# Mutating a nanobody against an arabinanase domain protein

Our target is the extracellular endo-alpha-(1→5)-L-arabinanase C-terminal domain-containing protein from Prolixibacteraceae: MKKLLLFVFVLFLTGNLAQATEVKTNDDVIGEWKYEVPSAPYGYNAGTIVIEEKEGQLAGHIKLDDGYKIDLKEIAYSEEGLKCGLYVDYNYVTLKLKVDGENMKGMVSTPEGEMPITAKKVK

Our starting nanobody, numbered sequentially rather than by an antibody scheme: QLQLVESGGGLVQAGGSLRLSCTASGSTKYMGWFRQGPGKEREFVAYIQWSDGDTYYADSVKGRFTISRDNAKNTLYLQMNSLKSEDTAVYYCAAIPSSGVYKWVWGKGTRVTVSS

A model of the two together, with the target as the first chain:
Amino acid sequence: MKKLLLFVFVLFLTGNLAQATEVKTNDDVIGEWKYEVPSAPYGYNAGTIVIEEKEGQLAGHIKLDDGYKIDLKEIAYSEEGLKCGLYVDYNYVTLKLKVDGENMKGMVSTPEGEMPITAKKVK
Amino acid sequence: QLQLVESGGGLVQAGGSLRLSCTASGSTKYMGWFRQGPGKEREFVAYIQWSDGDTYYADSVKGRFTISRDNAKNTLYLQMNSLKSEDTAVYYCAAIPSSGVYKWVWGKGTRVTVSS
Repeated sequence: MKKLLLFVFVLFLTGNLAQATEVKTNDDVIGEWKYEVPSAPYGYNAGTIVIEEKEGQLAGHIKLDDGYKIDLKEIAYSEEGLKCGLYVDYNYVTLKLKVDGENMKGMVSTPEGEMPITAKKVK
Repeated sequence: QLQLVESGGGLVQAGGSLRLSCTASGSTKYMGWFRQGPGKEREFVAYIQWSDGDTYYADSVKGRFTISRDNAKNTLYLQMNSLKSEDTAVYYCAAIPSSGVYKWVWGKGTRVTVSS
């Protein structure tokens, strides 16, 4: 029974490890996610978030419905959720998303204010 | 025009609890809470997506605050537990209408003071 802590109910081996909860991993966010931001300007209010892993690091982009791509910057995923940034028309905006199975929900922060964002994994 | 009426603010000891309420006059897509502390910019606290009741919280309040709703009364709640001095702020109810321009409409705010 070797699968580490999070799986390891190793009462006999290590004794006192608390039962681990499900661990957040990059697999939780890798894929394509159709998003909506109703409050965003036309052209940016819907599209696809694409997240992948390159050499152990998260990478990704937003693909707008017209096919235009915007690279994601500073992608991080942890217990606090998925966080990243991107440039939209010379403004740096940030995304903070709670990830729950095939759904994401959170907030886009811009210099002009905050806007709700939702996303669903495409299948 | 969508109107929002907040209540429930007041003075509370650190470690205590308060519950805020906000009633909306019309249909909303999102409802939530923001706050502005003394000398600070307004910051996001939490929201509910009205269609499914799903919630999203700022990191600073996660685990201590609970946002909820009563659909029949068109009313939003914020249960604030384990209050800290840094939670002292004017709390604003906010909503995005179901139709028209999808921008936050703001209430007048309700004051919460957390004393040590």

Every structure here, and every effect on binding, comes from computer prediction rather than measurement.

## 1. I96→H

Let's begin in the binder's CDR3, where I96 rests against target P116. If you make I96→H, predicted binding falls sharply. No convincing pose emerges, perhaps because a polar imidazole is a poor partner for proline's hydrocarbon ring. The starting design remains our incumbent, the best so far, on which the next variant is built.

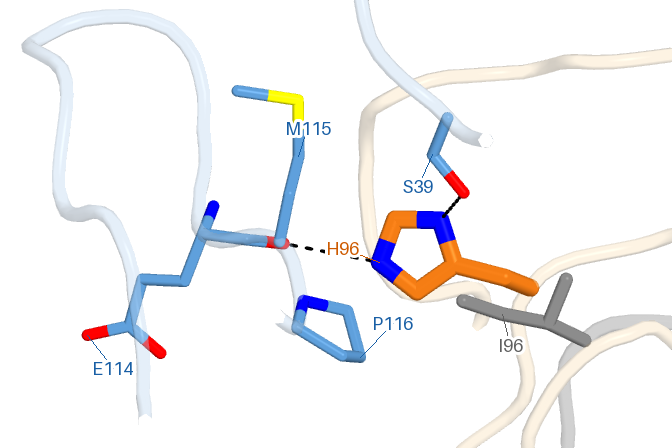
Binder I96→H near target S39, E114, M115 and P116, with the old side chain gray, the new one orange and target residues blue. Only one of the repeated predictions is pictured each time, with dashes for its possible hydrogen bonds; the text counts only contacts that most of the models share.

## 2. Y30→I/Y102→V

Binder Y30, in CDR1, also touches target P116, while Y102, in CDR3, lies against target P38 and makes a backbone hydrogen bond to S39. With Y30→I/Y102→V in place, predicted binding is much weaker than the incumbent's. The binder has no reliable placement. Shorter, branched side chains may leave gaps, though we can't apportion the blame.

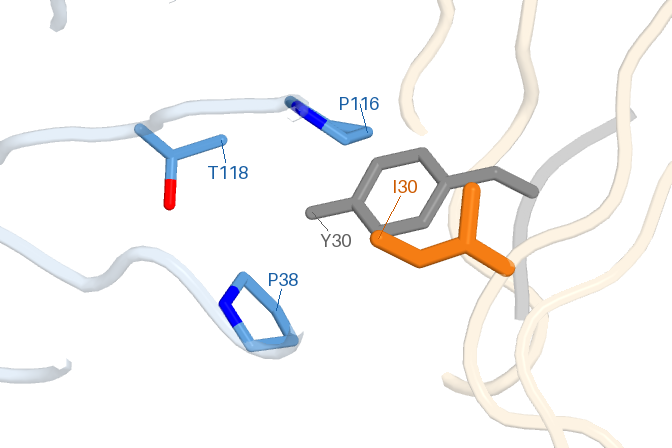
Binder Y30→I beside target P38, P116 and T118.

## 3. Y47→E/T55→D

Just before CDR2, binder Y47 covers target K105, G106, M107 and P116 and hydrogen-bonds to the G106 backbone. Within CDR2, T55 makes a backbone hydrogen bond to target K98. The prediction for Y47→E/T55→D is strongly unfavorable. No clear pose survives; putting charge on a largely nonpolar patch is a plausible cause, but either mutation could contribute.

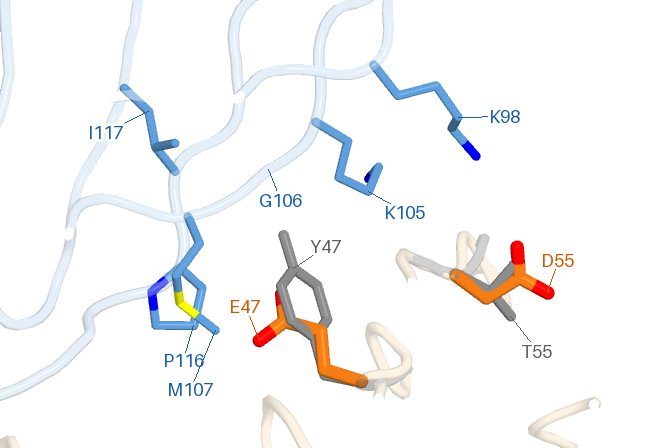
Binder Y47→E/T55→D laid onto the incumbent's pose, near target K98, G106, M107 and P116.

## 4. S98→D/Y102→P

Back in CDR3, binder S98 has no lasting target contact, and Y102 meets the target's P38–S39 loop. The S98→D/Y102→P form is predicted to grip less tightly. Yet proline keeps both loop contacts, and aspartate still finds no steady partner, so the contacts don't explain the loss.

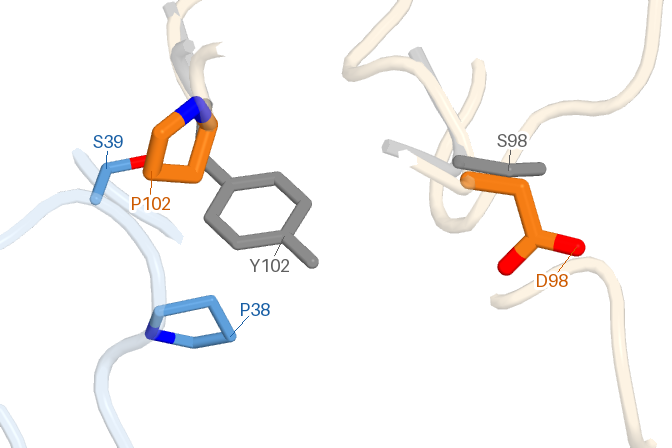
Binder S98→D/Y102→P with target P38 and S39.

## 5. Y30→W

Now take binder Y30 alone, with its ring on target P116. If you make Y30→W, modelled binding drops steeply. There is no trustworthy pose, which suggests that being aromatic isn't enough: the larger indole may not fit.

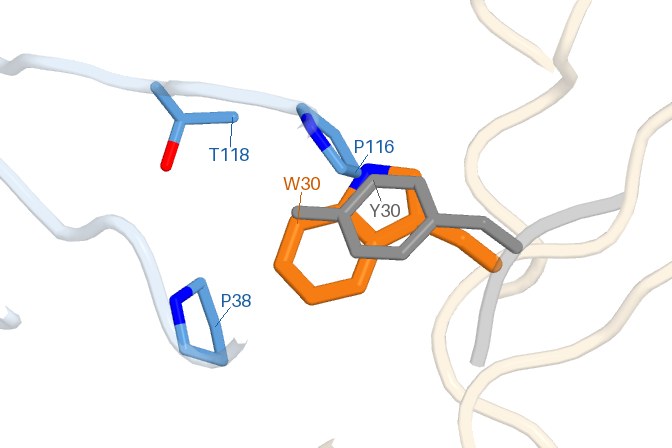
Binder Y30→W beside target P38, P116 and T118.

## 6. Y56→E

At the end of CDR2, binder Y56 spans two target strands, touching K98, K105 and G106 and hydrogen-bonding to the K96 backbone. With Y56→E in place, expected binding is far weaker. The pose becomes uncertain. Glutamate might attract those lysines, but apparently cannot replace a broad ring and a hydrogen-bond donor.

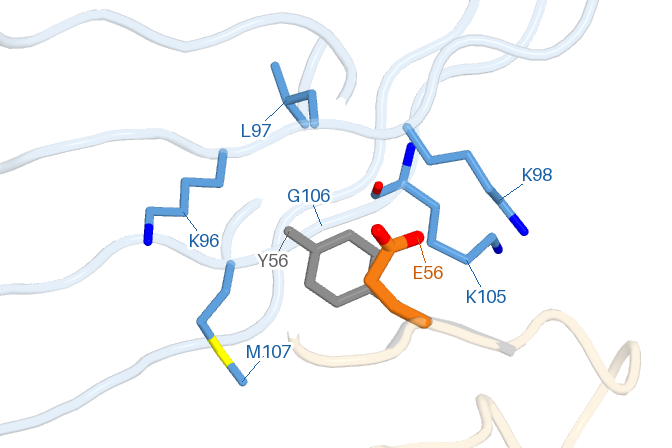
Binder Y56→E laid onto the incumbent's pose, near target K96, K98, K105 and G106.

## 7. Y47→H

We return to binder Y47, lying across target K105 through M107 and P116 and bonded to the G106 backbone. Y47→H is computed to be highly unfavorable. No dependable complex forms in the model. Histidine offers a ring and a donor, but is probably too short or too polar here.

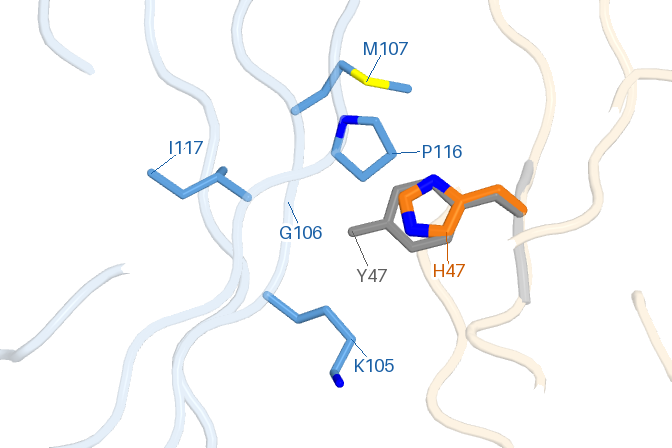
Binder Y47→H laid onto the incumbent's pose, near target K105, G106, M107 and P116.

## 8. W104→L

In CDR3, binder W104 leans on target P116 and hydrogen-bonds to the E114 backbone. The W104→L form is predicted to hold the target much less tightly. Its placement is unresolved. Leucine stays hydrophobic, so the loss likely reflects the indole's flat face, its NH donor, or both.

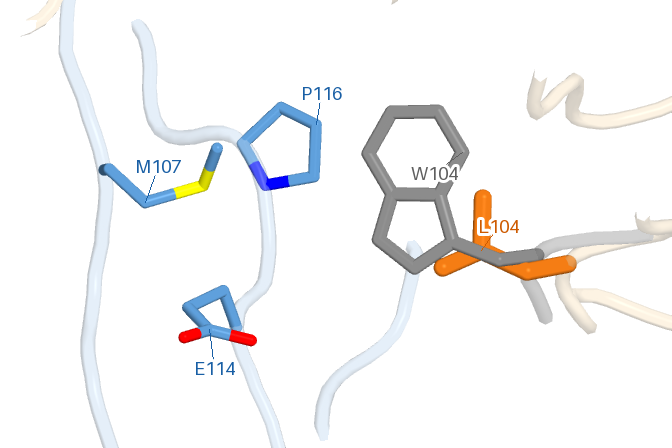
Binder W104→L laid onto the incumbent's pose, near target M107, E114 and P116.

## 9. Y30→I/Y56→W

This variant changes binder Y30, on target P116, and binder Y56, which lies on target K98, K105 and G106 and bonds to K96. If you make Y30→I/Y56→W, predicted binding goes far down. We get no credible pose. One site may be underfilled and the other crowded, but neither mutation is tested alone.

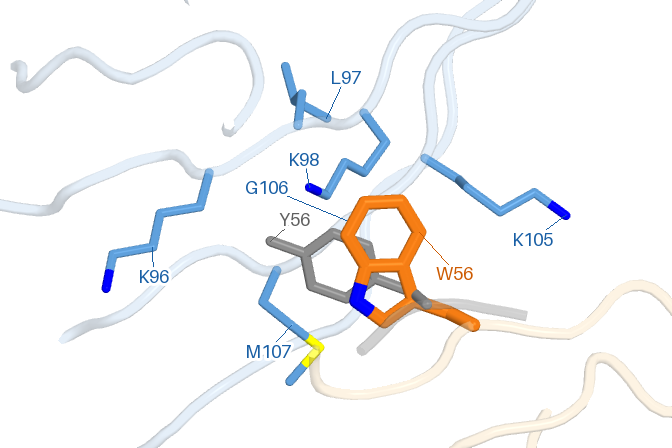
Binder Y56→W among target K96, K98, K105 and G106.

## 10. D54→S/Y56→M

In CDR2, binder D54 forms a salt bridge with target K105, while nearby Y56 reaches target K96, K98, K105 and G106. With D54→S/Y56→M in place, computed binding is much weaker. Serine still touches and hydrogen-bonds to target K105, but methionine reaches only G106. Losing the salt bridge, the bond to target K96 and some packing probably adds up.

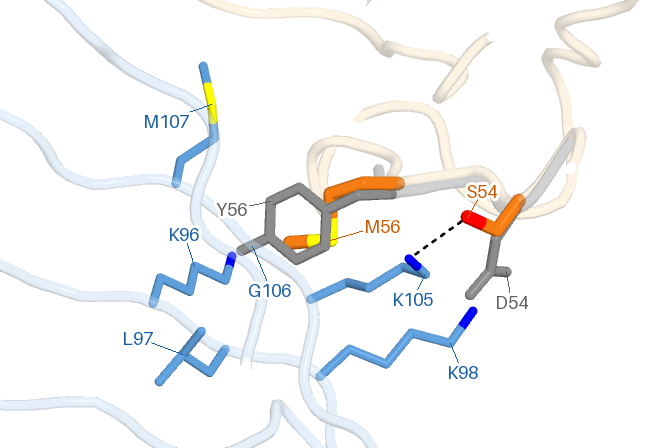
Binder D54→S/Y56→M near target K96, K98, K105 and G106.

## 11. T55→E

Between those positions sits binder T55, with its backbone hydrogen bond to target K98. T55→E comes out unfavorable in the prediction. Glutamate only grazes that lysine, and the bond is gone, suggesting that local geometry matters more here than opposite charge.

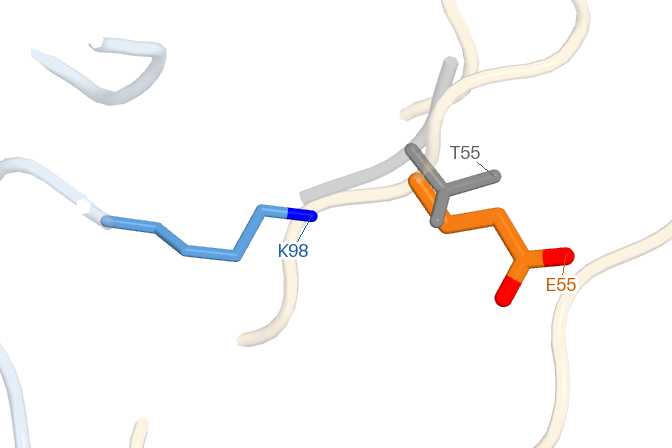
Binder T55→E beside target K98.

## 12. Y30→F

Consider binder Y30 again, resting on target P116. The Y30→F form is predicted to grip more tightly. Phenylalanine keeps that contact and adds target P38 and T118; shedding the hydroxyl may let the same ring settle more snugly. This variant becomes the incumbent, and F30 carries forward.

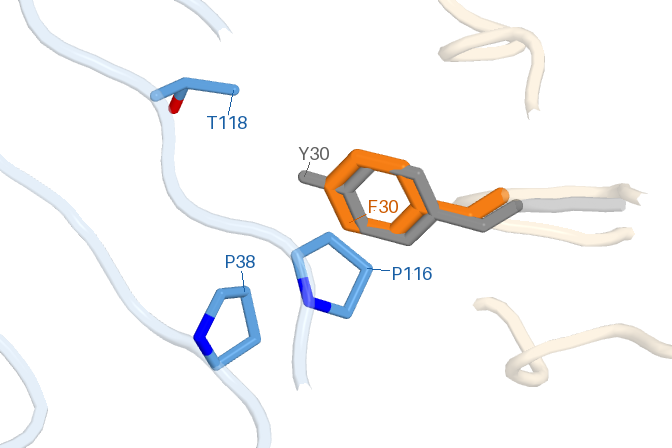
Binder Y30→F beside target P38, P116 and T118.

## 13. D54→Y

In the new incumbent, binder D54 touches target K105 but makes its salt bridge with K98. If you make D54→Y, expected binding goes down. Tyrosine lies against target N103 and K105 and hydrogen-bonds to N103, which apparently doesn't repay the lost charge pairing.

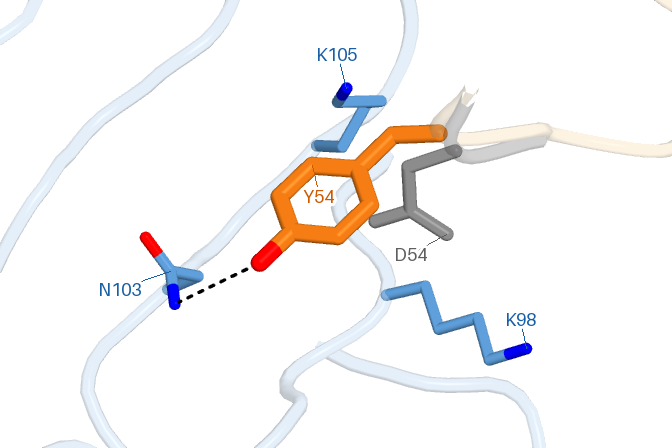
Binder D54→Y with target K98, N103 and K105.

## 14. F30→L/Y47→S

Binder F30 meets target P38, P116 and T118; binder Y47 covers target G106, M107 and P116 and bonds to the G106 backbone. With F30→L/Y47→S in place, predicted binding is far weaker than the incumbent's. The pose changes: leucine touches target G67 and Y68, and serine hydrogen-bonds to the D66 backbone. Removing both rings seems to unseat the binder.

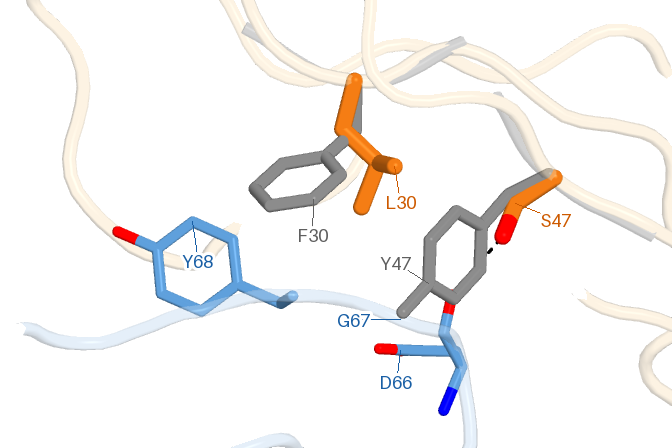
Binder F30→L/Y47→S near target D66, G67 and Y68, with the incumbent laid onto the variant's pose.

## 15. D54→Q/T55→D

Binder D54 and T55 both hold target K98, by salt bridge and backbone hydrogen bond respectively. The modelled effect of D54→Q/T55→D is unfavorable. Glutamine touches and hydrogen-bonds to target K105, which aspartate merely brushes. Both links to target K98 vanish, as does binder Y56's bond to target K96, so the loop may have shifted.

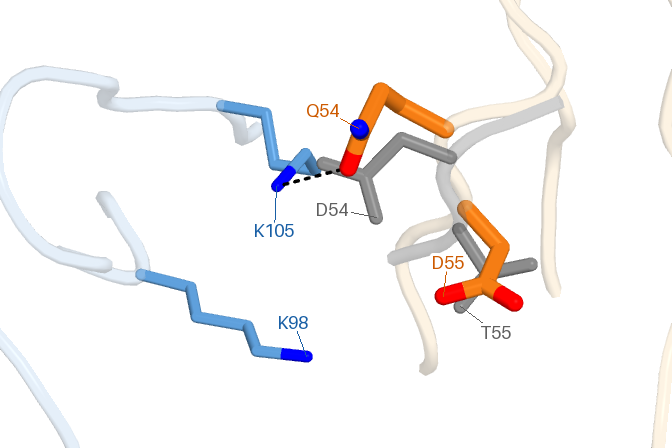
Binder D54→Q/T55→D with target K98 and K105.

## 16. Y47→R/Y56→E

Binder Y47 and Y56 lie on the target's strands, bonding to its backbone at G106 and K96 respectively. The Y47→R/Y56→E form is expected to grip far less tightly. No settled pose appears. Y56→E was already very damaging alone, so we learn little about arginine itself.

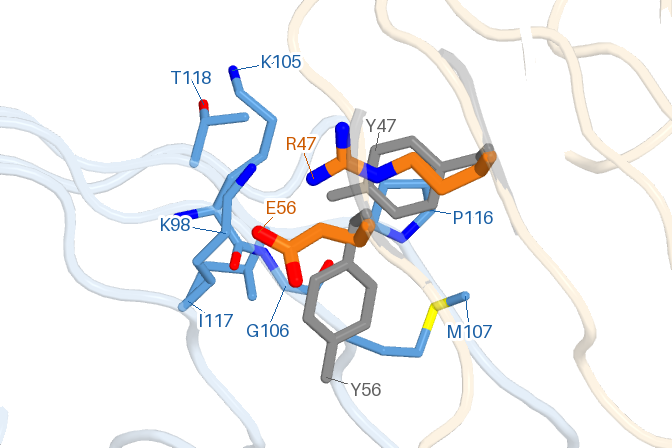
Binder Y47→R/Y56→E laid onto the incumbent's pose, near target K98, K105, G106, M107 and P116.

## 17. Y47→F

Binder Y47 sets its ring on target G106, M107 and P116 and hydrogen-bonds to the G106 backbone. If you make Y47→F, predicted binding falls a long way. The ring keeps its partners, and binder Y56 even gains contact with target M107, but the hydrogen bond disappears. Unlike at binder position 30, the hydroxyl here appears crucial.

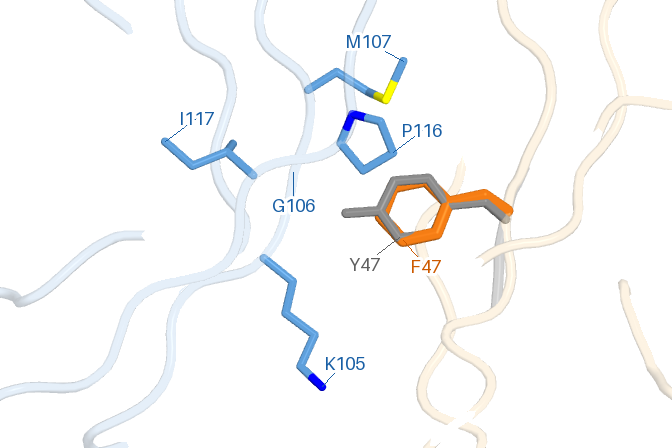
Binder Y47→F near target K105, G106, M107 and P116.

## 18. T55→S/Y102→L

Binder T55 makes its backbone bond to target K98; binder Y102 makes one to target S39 and touches P38. With T55→S/Y102→L in place, predicted binding is stronger than the incumbent's, and both mutations are kept. The smaller residues make the same contacts, which leaves the gain unexplained, and neither can take the credit alone.

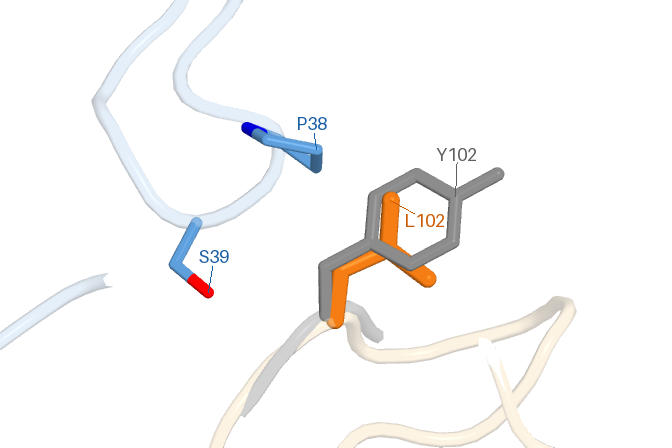
Binder Y102→L beside target P38 and S39.

## What this target wants

The best design overall, Y30→F/T55→S/Y102→L, is predicted to bind far better than the start, in a well-defined pose: QLQLVESGGGLVQAGGSLRLSCTASGSTKFMGWFRQGPGKEREFVAYIQWSDGDSYYADSVKGRFTISRDNAKNTLYLQMNSLKSEDTAVYYCAAIPSSGVLKWVWGKGTRVTVSS

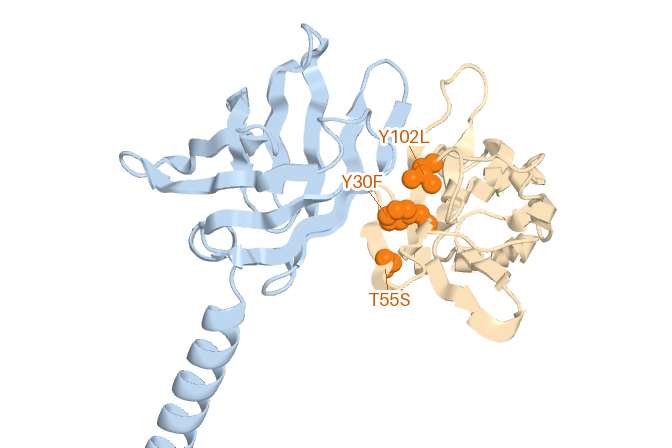
The whole final complex, with the target pale blue, the binder pale orange and the Y30→F/T55→S/Y102→L side chains as orange spheres.

The predictions favor aromatic side chains that both cover the target's strands and hydrogen-bond to their backbone: binder Y47 to target G106, binder Y56 to target K96, and binder W104 to target E114. Around target P116, they favor well-fitted nonpolar groups, with isoleucine at binder position 96 and phenylalanine, rather than tyrosine or tryptophan, at 30.

Facing target K98 and K105, the preferred binder has aspartate at 54 and a small serine or threonine at 55 that preserves the backbone bond. At binder position 102, leucine serves against the target's P38–S39 loop, at least when paired with binder S55.

Finally, the predictions argue against replacing the binder's Y47, Y56 or W104, putting histidine at 96, or adding an acid at 55 or 56 just because target lysines are nearby. And before trimming a tyrosine to phenylalanine, look at what its hydroxyl is holding.